# Designing an antibody Fv against a DUF3598 protein

The target is a DUF3598 domain-containing protein from Chitinophagaceae.

Target sequence: MNDQQLCGKWTGTYTYGNEYDEPLKGKTVSFEMELTVVNGFIKGRCTDAESTRHFQAPATIEGIIVDDNTVRFVKRYPHYWQHEKSGPRFLPKLPSQEINYSGEFGNNEFEGEWEIVTVLVDAHGEMVNYRGVGNWIMRRVEVDQLTS

Starting Fv, numbered sequentially along each chain: VH: DVQLQESGPSLVKPSQTLSLTCSVTGDSITNNAWSWIRKFPGNRLEYMGYVFDEELKRYNPSLKSRISITRDTSKNQYYLDLNSVTTEDTATYYCANFRGTYWGQGTLVTVSA VL: DIVLTQSPATLSVTPGNSVSLSCRASQSISYALHWYQQKSHESPRLLIKYASIPESGIPSRFRGRGRGTRFRLSINSVETEDFGMYFCQQRYTLNFTFGGGTKLEIK

Computed backbone of the complex, before any changes:
Amino acid sequence: MNDQQLCGKWTGTYTYGNEYDEPLKGKTVSFEMELTVVNGFIKGRCTDAESTRHFQAPATIEGIIVDDNTVRFVKRYPHYWQHEKSGPRFLPKLPSQEINYSGEFGNNEFEGEWEIVTVLVDAHGEMVNYRGVGNWIMRRVEVDQLTS
Amino acid sequence: DVQLQESGPSLVKPSQTLSLTCSVTGDSITNNAWSWIRKFPGNRLEYMGYVFDEELKRYNPSLKSRISITRDTSKNQYYLDLNSVTTEDTATYYCANFRGTYWGQGTLVTVSA
Amino acid sequence: DIVLTQSPATLSVTPGNSVSLSCRASQSISYALHWYQQKSHESPRLLIKYASIPESGIPSRFRGRGRGTRFRLSINSVETEDFGMYFCQQRYTLNFTFGGGTKLEIK
């Protein structure tokens, strides 16, 4: 995989893993990603169906092509947010989780895993370490599919 | 263009409290979380703790009974207080942001009778 | 406590040659390993975050890899400015810990 094969627009989904409680367990969320790649370094922006409308800017992507078919990148939102029973909660004073993506390219598609360590505030005002894992896939957006 | 600078005494007597200030310029300290790290003679690094705000902090367990990290948003500063120091607390002390992308220059503090 | 063991303690290299530095964690930390450089009389400088993702402005000759318990930092074609101390740090738990360091020195 070279820089030009990865540059451009991608559409995909991420899925919450089995360690999440309902209704998140197995929930699939659509995303779009636009990547610029120079000398194997990945920069980009990401929007998704569950969070982006609540932010003033898209999430940022920063990463690297590890070898021929493998990528590693971190996604950061503008600030911290988390799911709660009453819906998503956005906390502008807290830094975003850093969501680690790893994936392999094959059959015109990336597939892989994502992982976060989420800083949470408990009822006593203490920060606790929360871990989330899941899967993701994405494929290049075809130009004809963008005309609508 | 965020800059951090440590200040405080270079010499502290055993059993006293070591108190350091980190002055932050180029951004408000409310826009980040802040850390103290120290480097002992012999090049060993130790993460001392961090503060997000007055309620959200965490200290290295080895220091928990002796350490306090606080901040003053009106002065754009945050502080380290380390109680009951011994000669084993002699180190270069650094302030840094939580992610480790900005560091102060470091200040050597010697604990000696 | 997560213990990070760096090896070798000292690595002597002629400029232009390539080296690899090792960091081993006492338990799996997934990708949660950062690499720092510290030259004499300077503050630590973040090189690599999350095992393999370079910090902005870091030269491409620095490459990280690893997942779980074994991590490596490679420096291709070492330059004279690269000599100094290298530390790994785990950020898997909120009690961040550092490795003991590797000194990179001129041969």

All structures and binding outcomes here are computed predictions, not measurements.

1. What's the verdict on heavy-chain R58N? Favourable: predicted binding improves. In CDR-H2, R58 only brushes target M127, and N58 only brushes target V121. The pose shifts, however: light-chain A32 and Y50 now rest against target V117, and light-chain R67 gains a salt bridge to target E115. The benefit may therefore be indirect. This variant becomes the incumbent, the best design so far.

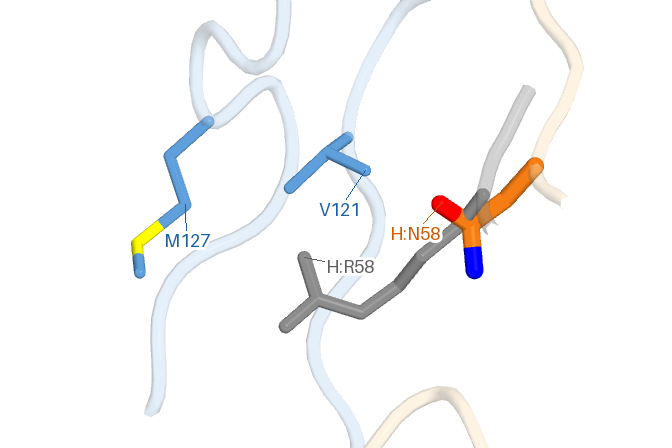
Heavy-chain R58N, with the old side chain in gray, the new one in orange, and target V121 and M127 in blue. These views use one predicted model apiece and draw its polar contacts as dashes; the text counts only contacts that most of the models share.

2. Would light-chain K49L hurt the binder's grip on the target? Yes, it is predicted to weaken binding sharply. This framework lysine forms a salt bridge with target E62, and with leucine there, no reliable pose emerges. Losing the charge pair is the likely cause. The incumbent stays.

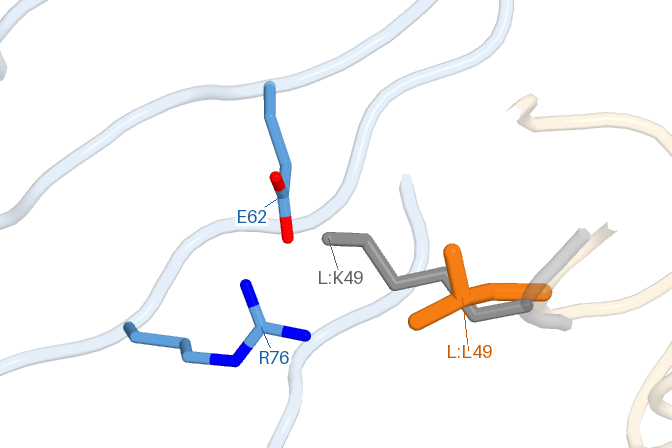
Light-chain K49L with target E62 and R76.

3. Is light-chain S30D likely to be harmful to binding? Yes, the predicted loss is large. In CDR-L1, S30 hydrogen-bonds to target E115 and lies against V117. The aspartate variant cannot be placed with confidence, plausibly because it swaps a hydrogen-bond donor for a negative charge beside a glutamate. Serine remains.

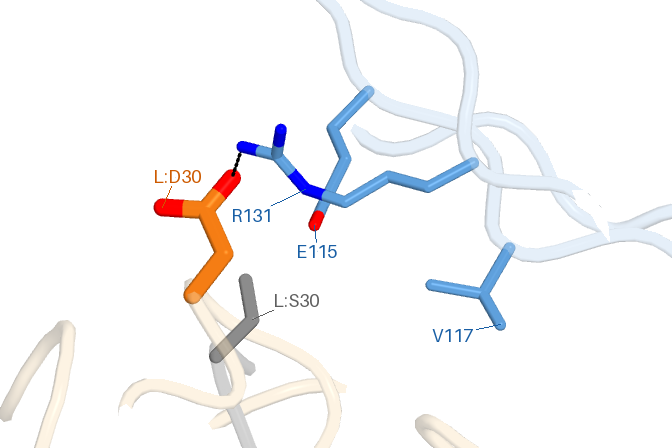
Light-chain S30D with target E115, V117 and R131.

4. Does light-chain Y50G damage binding to the target? It does; modelled binding suffers badly. This CDR-L2 tyrosine sits against target V74, E98, N100 and V117, hydrogen-bonds to E98, and makes a backbone hydrogen bond with R72. Glycine leaves no dependable pose, probably because it removes the ring that covers this patch and may also loosen the loop. The substitution is dropped.

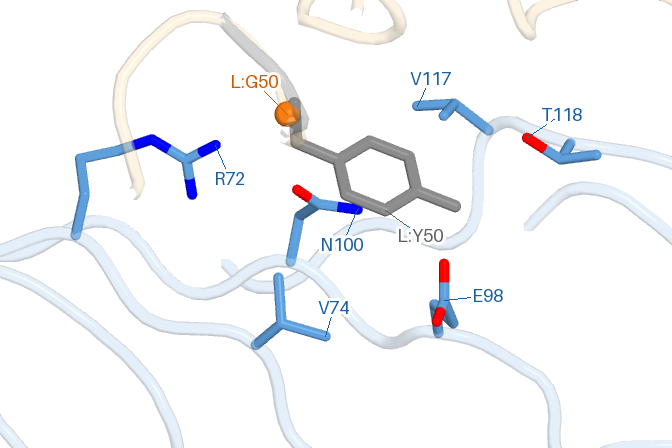
Light-chain Y50G laid onto the incumbent's pose, with target R72, V74, E98, N100 and V117.

5. Do light-chain Y50L, I53A and T93S together weaken or strengthen the grip? They are predicted to weaken it greatly. Besides Y50's contacts, the incumbent has I53, also in CDR-L2, nestled against target E62, G63, R72, F73 and V74, while T93 in CDR-L3 just grazes target R131. The variant has no trustworthy pose. Shrinking two well-packed side chains is a plausible cause, but no single substitution can be blamed, and none is kept.

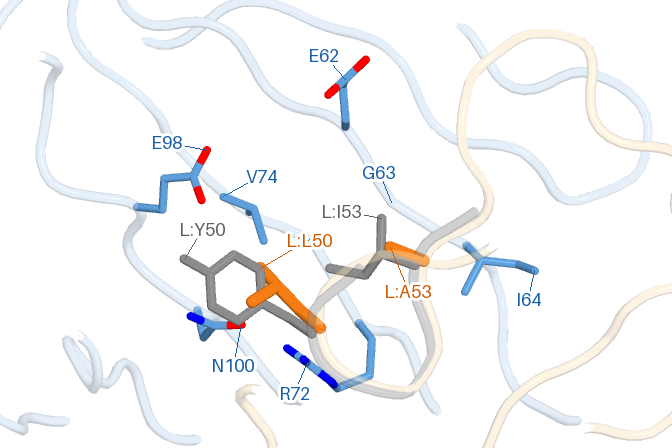
Light-chain Y50L and I53A laid onto the incumbent's pose, with target E62, G63, R72, V74, E98 and N100.

6. What's the verdict on heavy-chain N32D? Favourable, with stronger predicted binding. N32 in CDR-H1 has no persistent target contact, and D32 only skims target P95. Heavy-chain A33 now meets P95 too, and heavy-chain Y50 and F52 settle against target M127, while the three light-chain contacts gained in step 1 disappear. The aspartate's own contact hardly explains the gain, which may reflect better seating of the heavy chain. This is the new incumbent.

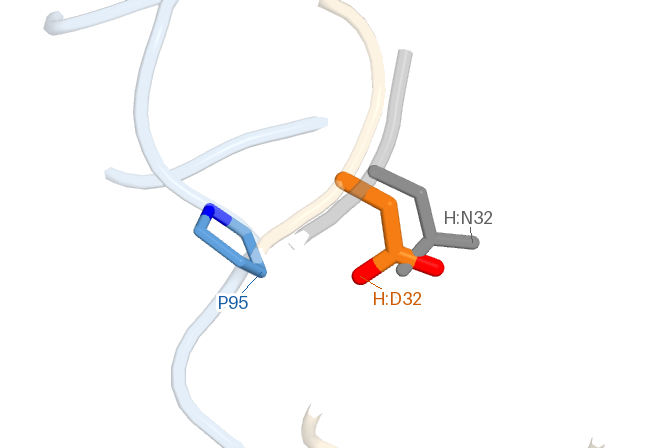
Heavy-chain N32D with target P95.

7. Would light-chain T93D hurt the binder's grip? No, binding is expected to hold steady. Threonine and aspartate both make only glancing contact with target N129, so this CDR-L3 position seems peripheral enough to accept a charge. The incumbent keeps T93.

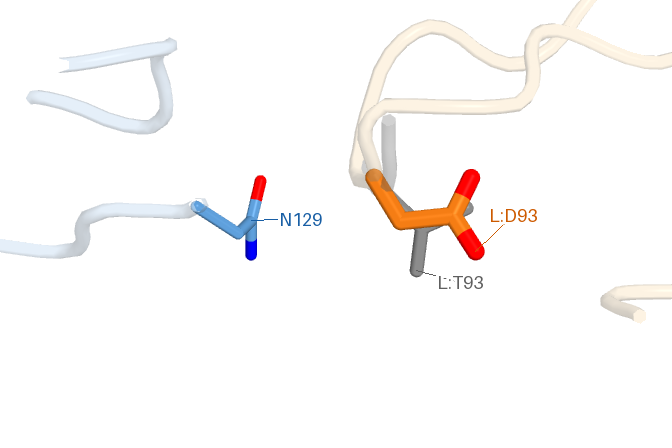
Light-chain T93D with target N129.

8. Is light-chain I53V likely to be harmful to binding? Yes, predicted binding falls steeply. I53 fits against target G63, R72, F73 and V74. Valine is only one carbon smaller, yet it yields no convincing pose, which suggests that this site needs isoleucine's full reach. I53 stays.

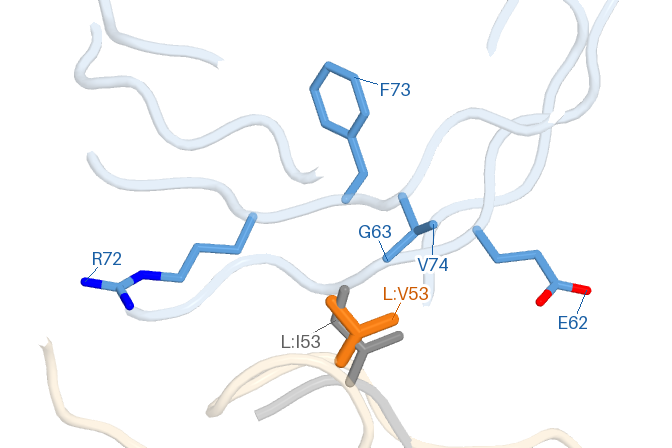
Light-chain I53V with target E62, G63, R72, F73 and V74.

9. Do heavy-chain T30S, L56R and F98Y together damage binding? They don't; modelled binding improves. In CDR-H1, S30 grazes target K93 just as T30 does. In CDR-H2, R56 preserves leucine's contacts with target L94, V121 and M127, presumably through its long aliphatic stem, though it brings a positive charge near target R89. In CDR-H3, Y98 lightly touches target V119, whereas F98 has no lasting contact. These contacts don't clearly explain the gain, and no one substitution can take the credit. All three join the incumbent.

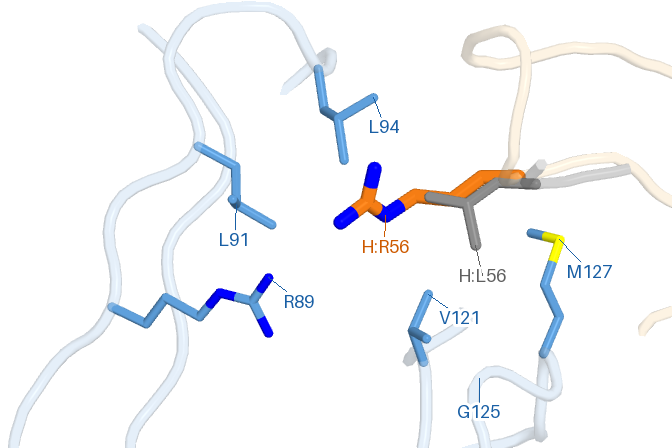
Heavy-chain L56R with target R89, L94, V121 and M127.

10. Does heavy-chain K57I weaken or strengthen the grip? Neither; the predicted grip is essentially unchanged. Both side chains at this CDR-H2 position only brush target M127, so the hydrophobic replacement apparently finds little to bury. K57 is retained.

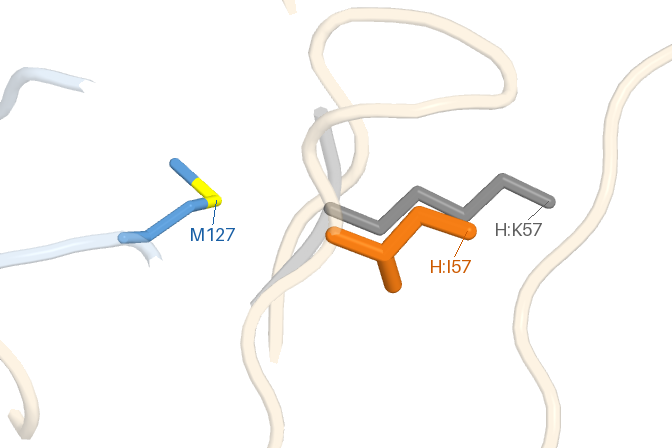
Heavy-chain K57I with target M127.

11. What's the verdict on light-chain Y50F? Neutral, with predicted binding about the same. Phenylalanine loses the hydrogen bond to target E98 but keeps the backbone bond with R72 and the packing against V74, E98 and N100. Set beside step 4, this suggests that the ring matters far more than the hydroxyl. The incumbent keeps tyrosine.

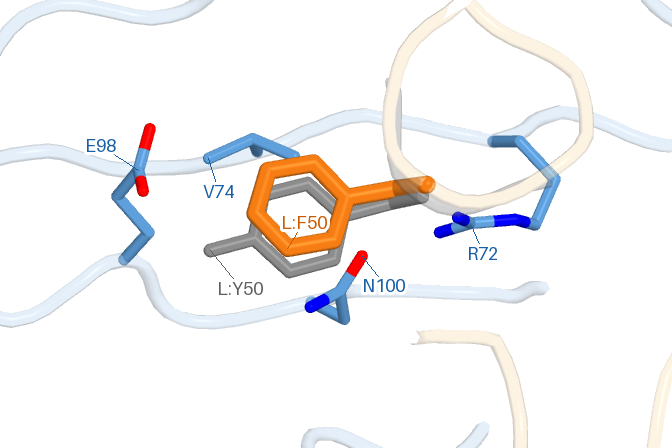
Light-chain Y50F with target R72, V74, E98 and N100.

12. Would light-chain L94V hurt the binder's grip? No, it should hold steady, according to the prediction. This CDR-L3 leucine lies against target V119, M127, V128 and N129, with a backbone hydrogen bond to N129. Valine gives up that bond and the M127 contact, but the remaining packing seems sufficient. With nothing gained, leucine stays.

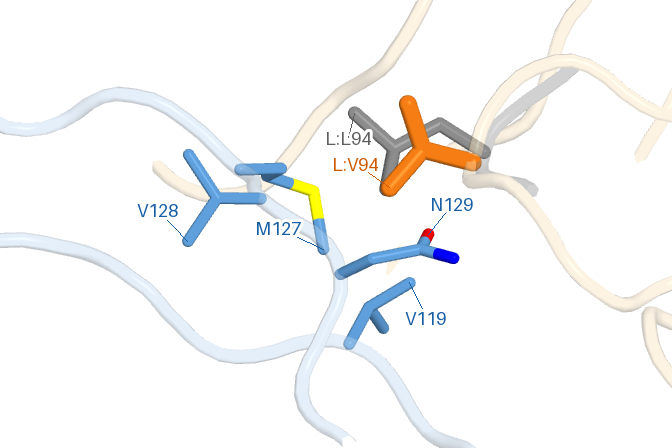
Light-chain L94V with target V119, M127, V128 and N129.

13. Is light-chain S56Y likely to be harmful to binding? No, it is predicted to be neutral. S56 in CDR-L2 only skirts target K43 and E62, and the much larger tyrosine does no more. There appears to be room here but little to grip, and the substitution is not adopted.

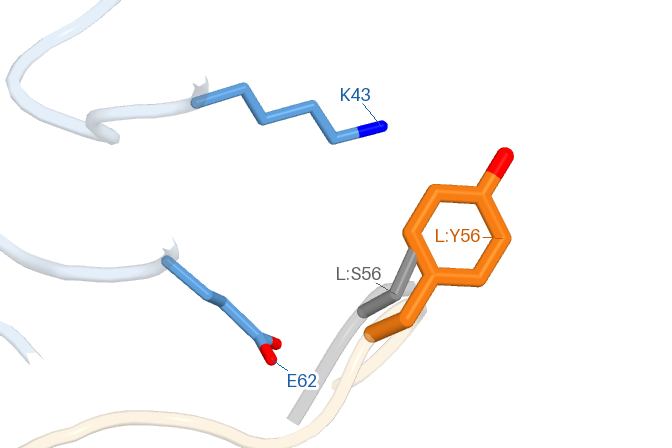
Light-chain S56Y with target K43 and E62.

14. Does heavy-chain D53S damage binding to the target? It doesn't; computed binding is stable. D53 in CDR-H2 makes faint contact with target L94, and serine has no consistent contact at all. Heavy-chain R56 also slips off target M127, at no evident cost. The incumbent is unchanged.

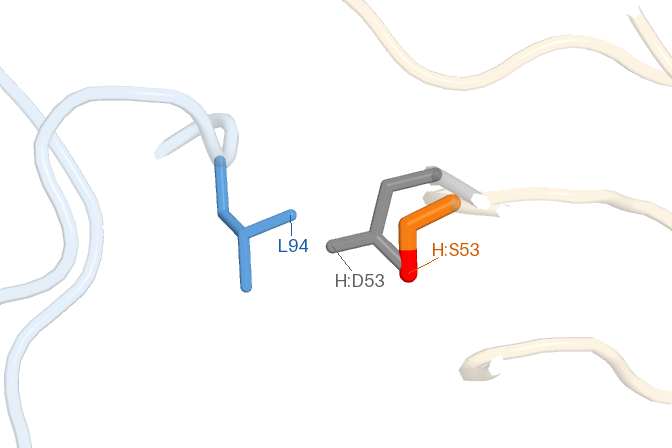
Heavy-chain D53S with target L94.

15. Does light-chain S52L weaken or strengthen the grip? It weakens the predicted grip severely. S52 in CDR-L2 hydrogen-bonds to target R72, whereas leucine can only lean against it. The light chain also loses Y31's contact with target S102, R63's with target I64, and L94's backbone bond with target N129. The extra bulk and missing hydroxyl probably unsettle the wider fit, and serine is kept.

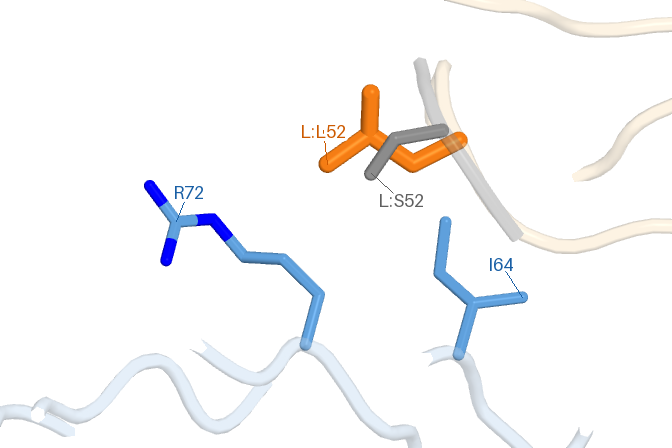
Light-chain S52L with target I64 and R72.

The best design is the incumbent from step 9. It carries heavy-chain T30S, N32D, L56R, R58N and F98Y with the original light chain, has a confidently modelled interface, and is predicted to bind far better than the start.

Final sequence: VH: DVQLQESGPSLVKPSQTLSLTCSVTGDSISNDAWSWIRKFPGNRLEYMGYVFDEERKNYNPSLKSRISITRDTSKNQYYLDLNSVTTEDTATYYCANYRGTYWGQGTLVTVSA VL: DIVLTQSPATLSVTPGNSVSLSCRASQSISYALHWYQQKSHESPRLLIKYASIPESGIPSRFRGRGRGTRFRLSINSVETEDFGMYFCQQRYTLNFTFGGGTKLEIK

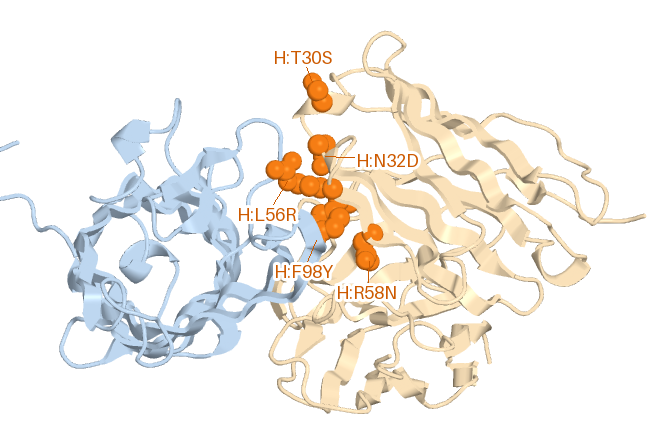
The final complex, with the target in pale blue, the binder in pale orange and the side chains that differ from the start as orange spheres.

Against this target, the predictions favor a precise light-chain fit on the strands around target E62, R72 and V74. That means a positive side chain at light-chain 49 for E62, an aromatic ring at 50, a small hydrogen-bonding residue at 52 for R72, and isoleucine at 53. Light-chain 30 is best left as a small, neutral donor to target E115. Light-chain 94 accepts leucine or valine against target V119 and V128.

On the heavy chain, the favored design covers target L94, P95, V121 and M127 with A33, F52 and the long side chain of R56, while R99 pairs with target E98. Its predicted gains come with asparagine at 58, aspartate at 32 and the three substitutions of step 9, largely at positions with little direct contact.

The predictions argue against removing the charge at light-chain 49, stripping the ring from 50, putting a bulky hydrophobe at 52, shortening 53, or placing an acid at 30. The substitutions tried alone at light-chain 56 and 93 and heavy-chain 53 and 57 look tolerable but bring no predicted gain.